# Side-chain recognition of a metal-sensitive transcriptional regulator by a minibinder

The target is a metal-sensitive transcriptional regulator from Actinomycetota.

Target sequence: MDTTLTPEELASVINRLRRVEGQARGLQRMIEDGRSCEDIFTQLAATKAALDRVGMLLISLKMRECLQESGAEQGTPQAVERALEAFLKYVQCAR

Starting binder sequence: GPDTEEEKAARQARLAAAEEEYDRLRDEYLAKIEASSDPVEKVLLVLDYIEEANEQYLKQQEPGKETYEKYAETEGYDITSEEIDALFDDTDQ

The two are predicted to dock like this:
């Protein structure tokens, strides 16, 4: 990540990752306890969405940084282009 | 109370609807981004998309939270409602 995160931004990203970790541990327990496929896939969908939210948060932080630098001389057009490219790659991978 | 087949089916239907809405929202914003010729406008559209997509994220969390609550209740798993809320609640913004 070539973006400098504030302490608040770093804490937000880490907290959301901790939620993903907790949801994955919950999923492990449900699988070990033999819960139905419906329950497992419902929980899995929630975990996938939580991880996707982390990706969206990281992209939004990058985008806001690029808007702050829009008045900057040479880096602005390239920074904006790189941010858009990252978003498009992410969305294509997430399907 | 116990988790019935009707309750499970309703959660699956809500999840499917949320995923379909998420796909529609994504496609709508990608079309708007492609139609724009202004890189700054494209970035603002991405930010709008991410903000709007958060509502669909929450709609996908709700069935997972309910499923986990029923699982924990049924198995007697020692987890508080505050701990479950922390796993699924979008309140740390």
């Amino acid at each position: 990540m070539d973006t400098t995160l504030t302490p608040e931004e770093l804490a937000s990203v880490i907290n959301r990752l901790r939620r993903v970790e907790g949801q994955a541990r919950g999923l492990q327990r449900m699988i070990e306890d033999g819960r139905s496929c419906e329950d497992i896939f419902t929980q899995l969908a929630a975990t996938k969405a939580a991880l996707d939210r982390v990706g969206m948060l990281l992209i939004s932080l990058k985008m806001r940084e690029c808007l702050q630098e829009s008045g900057a001389e040479q880096g602005t057009p390239q920074a904006v282009e790189r941010a858009l490219e990252a978003f498009l790659k992410y969305v294509q991978c997430a399907r | 109370g116990p988790d019935t087949e009707e309750e499970k089916a309703a959660r699956q239907a809500r999840l499917a609807a949320a995923e379909e809405e998420y796909d529609r929202l994504r496609d709508e914003y990608l079309a708007k981004i492609e139609a724009s010729s202004d890189p700054v406008e494209k970035v603002l559209l991405v930010l709008d998309y991410i903000e709007e997509a958060n509502e669909q994220y929450l709609k996908q969390q709700e069935p997972g939270k309910e499923t986990y609550e029923k699982y924990a209740e049924t198995e007697g798993y020692d987890i508080t409602s505050e701990e479950i809320d922390a796993l699924f609640d979008d309140t740390d913004q």

All structures here are generated by a model, and all effects on binding are predicted from them, not measured.

## The central helix and the polar rim

The binder mutant Tyr57Val + Glu75Arg ranks about the same as the starting design, which remains the running best. On helix 2, the central helix, valine keeps the tyrosine's contacts with target Ala49 and Arg53 and exchanges Ala50 for Met56. Glu75 pairs with target Arg35 but lies near the like-charged Asp33, whereas arginine pairs with that aspartate. Trading one salt bridge for another may leave little net gain.

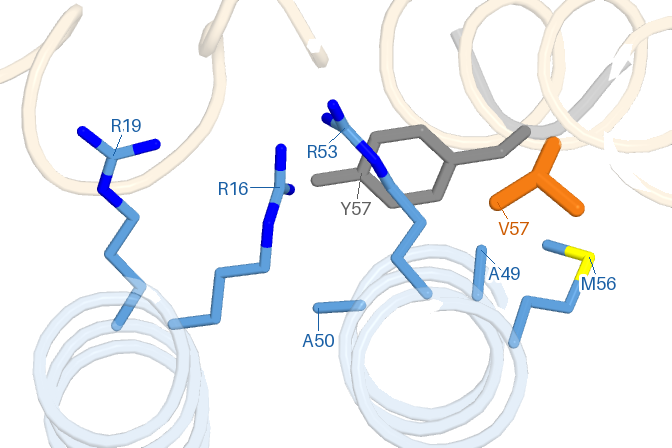
Tyr57Val near target Ala49, Arg53 and Met56, with the old side chain gray, the new one orange and target residues blue. Only one of the repeated predictions is pictured each time, with dashes for its possible hydrogen bonds; some don't hold up in repeat predictions, and the text doesn't count them.

Arg11Tyr + Tyr77Ser ranks far worse than the running best. The new tyrosine on helix 1 rests against target Thr42, but serine in the loop loses both the hydrogen bond and the packing that Tyr77 offers target Arg29, and the binder shifts. Serine is probably too short to reach, although either substitution could contribute.

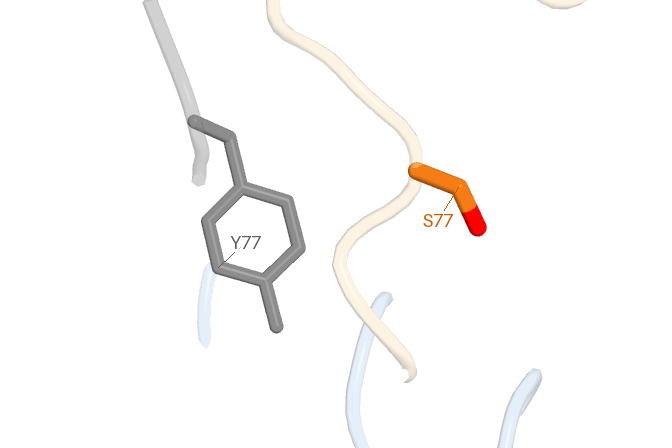
Tyr77Ser, with the old binder laid onto the new pose and no target residue close enough to draw.

With Lys42Tyr + Gly64Thr, predicted affinity is much lower. In the running best, Lys42 lies against target Leu84, while Gly64 grazes target Thr42, Gln43 and Ala46. A branched side chain may crowd the glycine's site, but the mutant cannot be placed reliably, so its contacts are unknown.

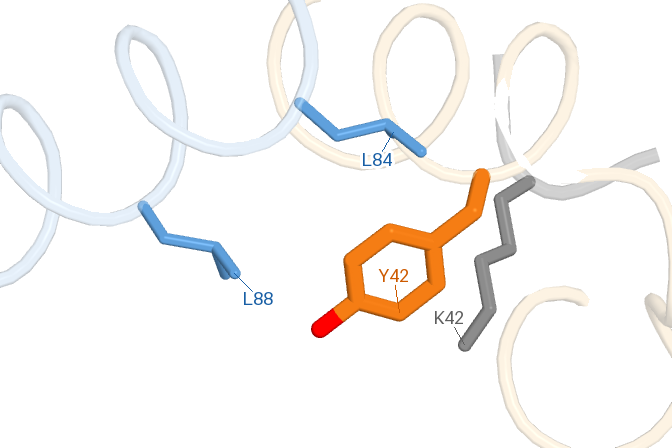
Lys42Tyr laid onto the earlier pose, beside target Leu84 and Leu88.

Arg26Tyr + Leu87Ala underperforms badly in silico. Tyrosine keeps the contact with target Val91 but replaces the arginine's hydrogen bond to the backbone of target Arg95 with packing. On helix 3, alanine preserves the leucine's contacts with target Gly22 and Gln23. The lost hydrogen bond or the smaller nonpolar surface could be responsible.

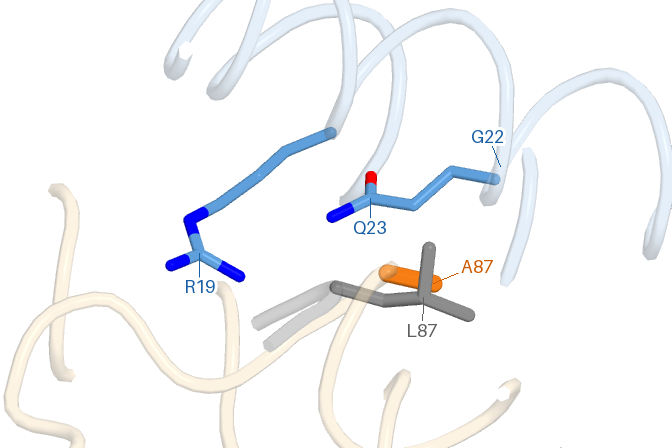
Leu87Ala beside target Arg19, Gly22 and Gln23.

## The nonpolar patch and the glutamine pair

The modelled interaction gets much weaker with Tyr49Val + Phe88Met. Two aromatic contacts are altered at once: Tyr49 against target Met56 and Phe87, and Phe88 against target Gln23 and Gln43. No dependable binding arrangement emerges. Broad rings may fill these sites better than a short valine or flexible methionine, but the two effects cannot be separated.

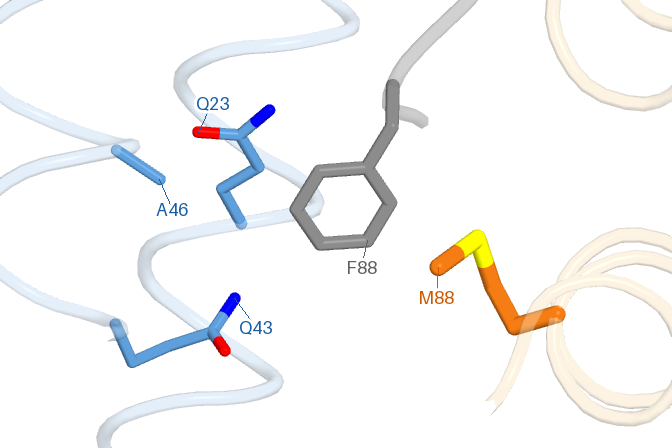
Phe88Met laid onto the earlier pose, near target Gln23, Gln43 and Ala46.

Asp23Tyr + Val46Lys ranks far worse. Val46 sits against target Met63 and Phe87, whereas lysine forms a salt bridge with target Glu81 in a different pose. The cost of burying a charge in a nonpolar patch plausibly drives the move. Position 23, previously just brushing target Arg95, makes no lasting contact as tyrosine.

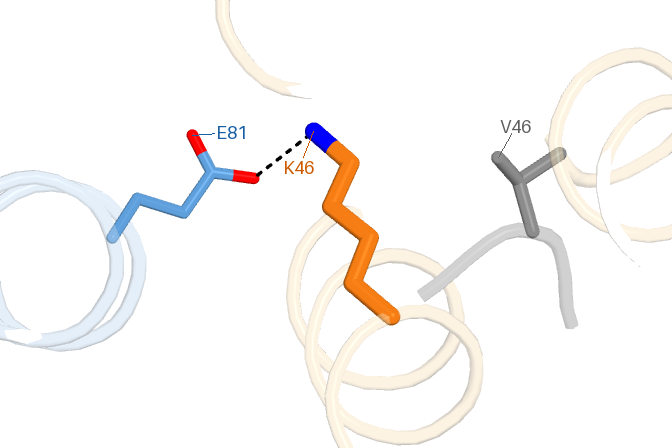
Val46Lys near target Glu81, with the old binder laid onto the new pose.

For Tyr77Asn + Phe88Tyr, predicted affinity is lower. Asparagine gives up the hold on target Arg29, and Tyr88 leaves the target's Gln23 and Gln43 as the binder shifts. The added hydroxyl may fit poorly where phenylalanine sits. Each position has now been changed in two losing mutants, which suggests, without proving, that the original rings matter.

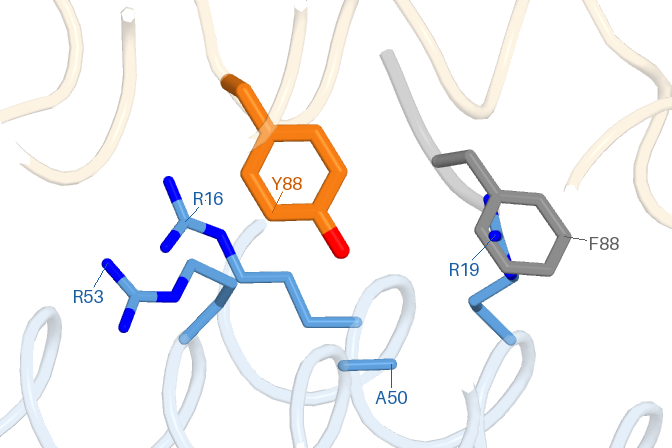
Phe88Tyr near target Arg16, Arg19, Ala50 and Arg53, with the old binder laid onto the new pose.

Val43Phe + Asp90Arg makes the modelled interaction much weaker. Val43 nestles among target Met63, Leu67 and Leu84, and Asp90 forms a salt bridge with target Arg16. Phenylalanine may overfill the first site and arginine may be repelled at the second, but the mutant's placement is too uncertain to confirm either idea.

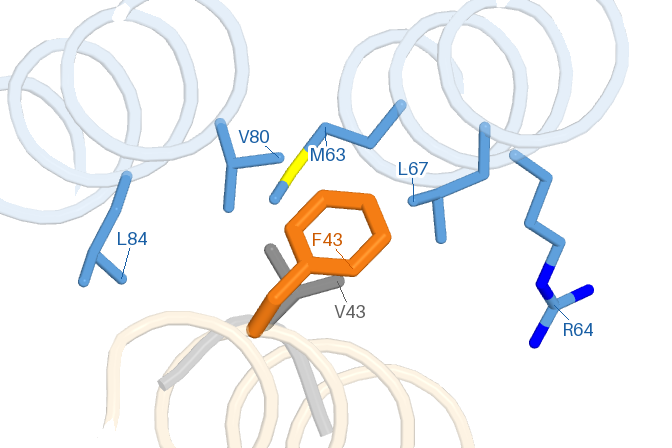
Val43Phe among target Met63, Leu67, Val80 and Leu84.

## The acidic tail and the start of helix 2

Asp89Val + Asp92Glu leaves predicted affinity essentially unchanged, and neither substitution is kept. Position 89 hydrogen-bonds to target Arg19 through its backbone, which valine can do too. Glu92 loses the aspartate's salt bridge to target Arg16, so that pairing appears dispensable.

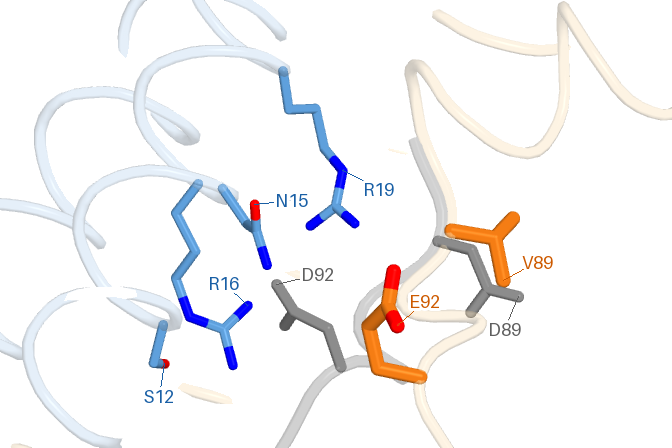
Asp89Val and Asp92Glu near target Ser12, Asn15, Arg16 and Arg19.

Pro39Asn + Gly64Asp underperforms by a wide margin in silico. Asparagine sits more closely than proline against target Val80 and Leu84, while Asp64 only skims target Ala46. Nearby, Leu15 loses target Ala45. As with threonine, a side chain at position 64 may be hard to accommodate, although losing the proline could also matter.

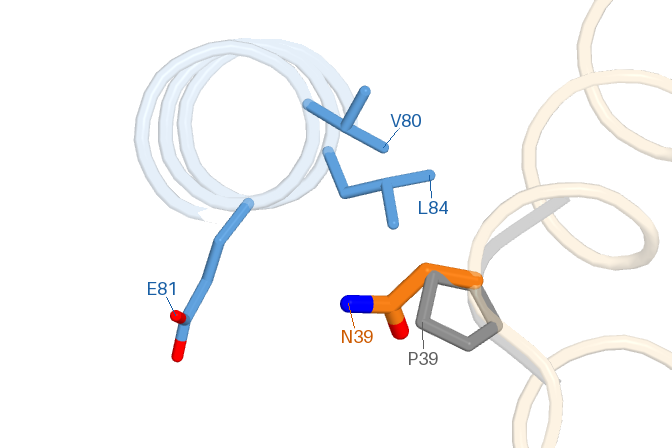
Pro39Asn beside target Val80, Glu81 and Leu84.

Predicted affinity is far lower for Lys42Leu + Tyr77Asp. Leucine retains the lysine's contact with target Leu84, though Val43 loses its own. Aspartate makes no stable contact with target Arg29 despite its complementary charge. All three replacements of Tyr77 forfeit that partner, suggesting that reach and ring packing count for more here than charge.

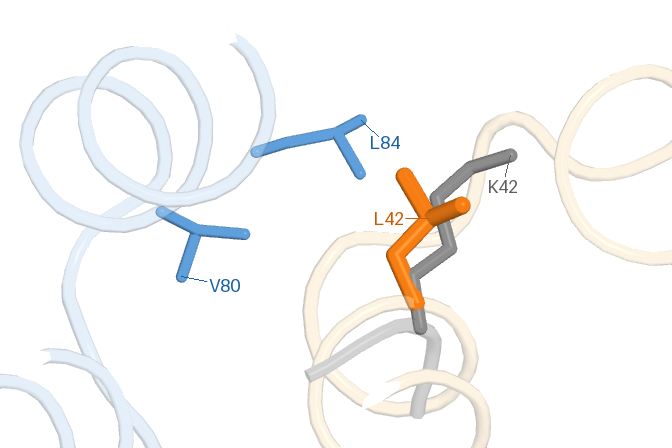
Lys42Leu beside target Val80 and Leu84.

## The middle of the interface and its flanks

Leu30Tyr + Tyr57Trp ranks worse than the running best. Position 30 moves from target Val91 to Leu88. Tryptophan keeps target Ala49 and Arg53, drops Ala50 and reaches Asp52 and Met56, while the binder's Tyr68 loses target Gln43. The larger rings may disturb the surrounding fit.

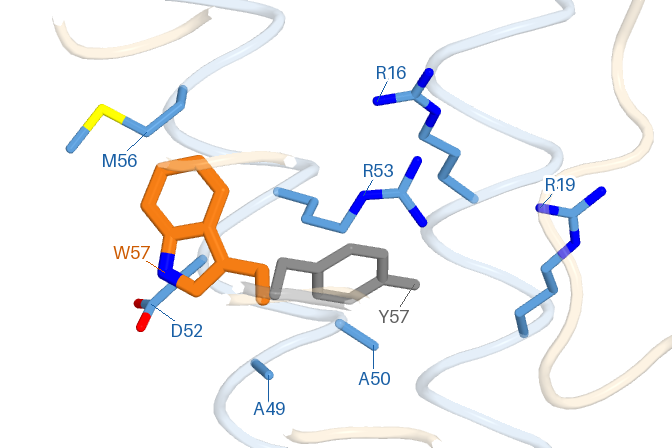
Tyr57Trp near target Ala49, Asp52, Arg53 and Met56.

With Tyr49Arg + Asp92Glu, the modelled interaction gets weaker. Arginine loses the tyrosine's contact with target Met56 and scarcely reaches target Phe87, while Glu92 this time keeps the salt bridge to target Arg16. Since Asp92Glu is tolerated in an earlier mutant, the likelier cause is a charged chain replacing a ring on a nonpolar surface.

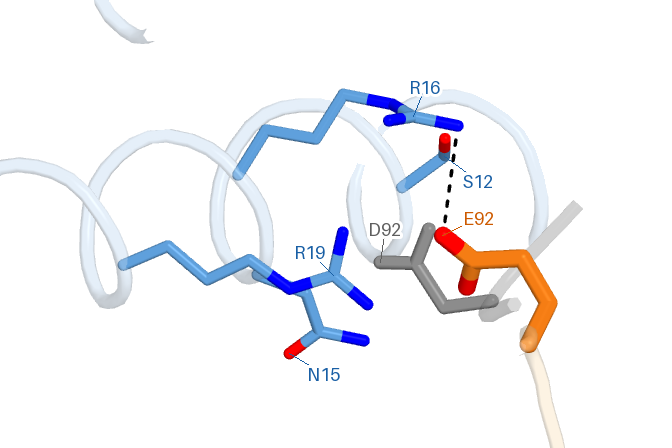
Asp92Glu near target Ser12, Asn15, Arg16 and Arg19.

Lys42Arg + Gln60Phe ranks about level with the running best and is not carried forward. Arginine still lies on target Leu84, and phenylalanine, like glutamine, lies on target Ala49. The first change is conservative, and the small alanine may offer a ring little extra surface to bury.

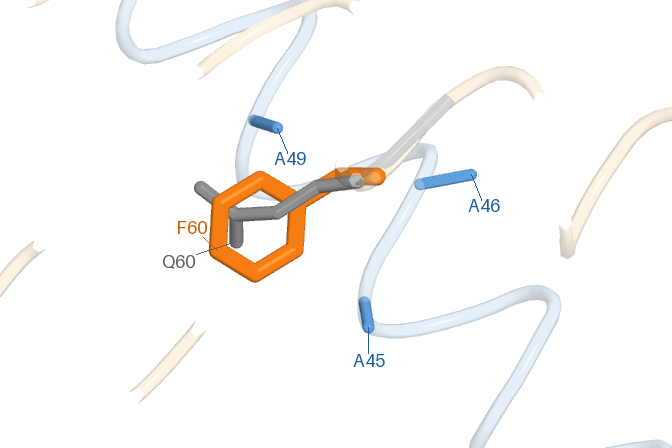
Gln60Phe beside target Ala45, Ala46 and Ala49.

Lys8Leu + Leu87Phe underperforms in silico. Lys8 is at the fringe of target Ser36 and Asp39, whereas leucine rests on target Glu38. Phe87 retains the contacts with target Gly22 and Gln23. Removing a positive charge near acidic residues may hurt. Tyr68 also loses target Gln43, as in the mutant containing Leu87Ala, but the contacts do not settle the cause.

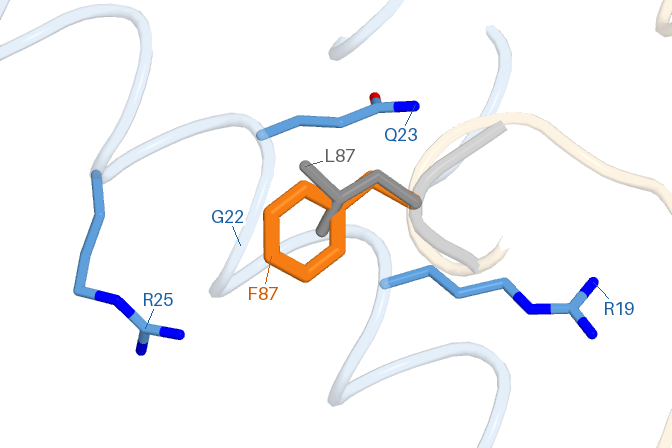
Leu87Phe near target Arg19, Gly22, Gln23 and Arg25.

## The surface around target Leu67

Leu44Tyr + Pro63Val outperforms the starting design in silico and becomes the running best. Leu44 hardly reaches target Leu67, while the longer tyrosine settles against it. Position 63 stays marginal to target Thr42, but the binder's Thr67 now contacts that residue. Added nonpolar burial and the removal of a proline from within helix 2 are both plausible contributors.

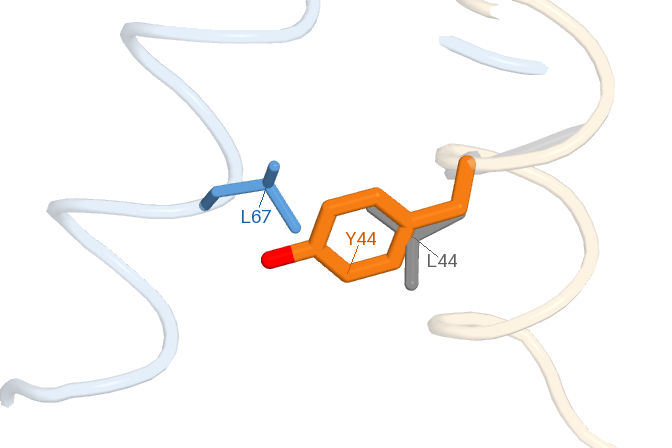
Leu44Tyr beside target Leu67.

Added to that design, Val43Ile + Tyr57Leu gives higher predicted affinity, and both substitutions are kept. Isoleucine holds target Met63 and Leu67 and exchanges Leu84 for Val80. Leu57 keeps target Ala49 and Arg53 and trades Ala50 for Asp52 and Met56, while the binder's Leu58 gains target Arg53. Tryptophan reaches the same partners in a losing mutant, so any benefit from leucine probably lies in its size and shape. Neither substitution is tested alone.

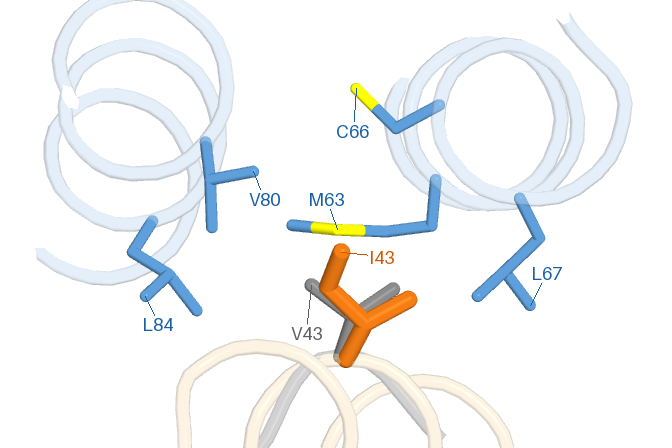
Val43Ile among target Met63, Cys66, Leu67, Val80 and Leu84.

## The interface as a whole

The best design overall carries Val43Ile + Leu44Tyr + Tyr57Leu + Pro63Val. It ranks better than the start, and its interface is predicted with confidence.

Final binder sequence: GPDTEEEKAARQARLAAAEEEYDRLRDEYLAKIEASSDPVEKIYLVLDYIEEANEQLLKQQEVGKETYEKYAETEGYDITSEEIDALFDDTDQ

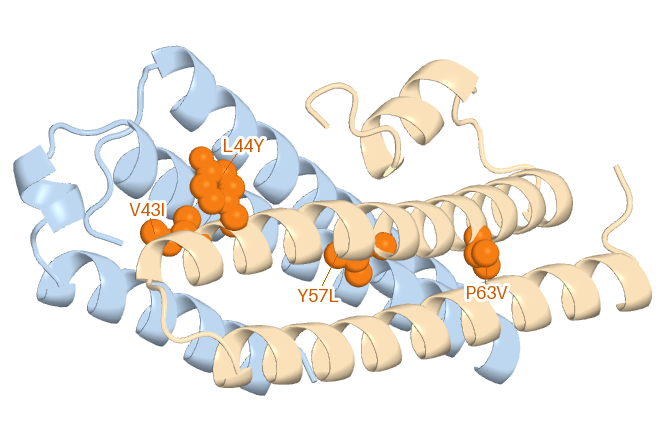
The final complex, with the target pale blue, the binder pale orange and side chains that differ from the start as orange spheres.

The predictions favor a largely nonpolar face on helix 2, covering target Met56, Met63, Leu67 and Phe87. It uses aliphatic side chains at binder positions 43, 46, 47 and 50, tyrosines at 44 and 49, and a medium-sized leucine at 57, with valine replacing proline further along at 63.

Around this core, they favor keeping Tyr77 on target Arg29, Leu87 and Phe88 near target Gly22 and Gln23, and an acidic residue at 90 facing target Arg16 and Arg53. Binder positions 60, 75, 89 and 92 appear more tolerant.

They disfavor charges at binder positions 46 and 49, a bulky ring at 43, short polar residues at 77, a positive charge at 90, and threonine or aspartate in place of Gly64. Because every mutant pairs two substitutions, each of these single-position preferences remains an inference.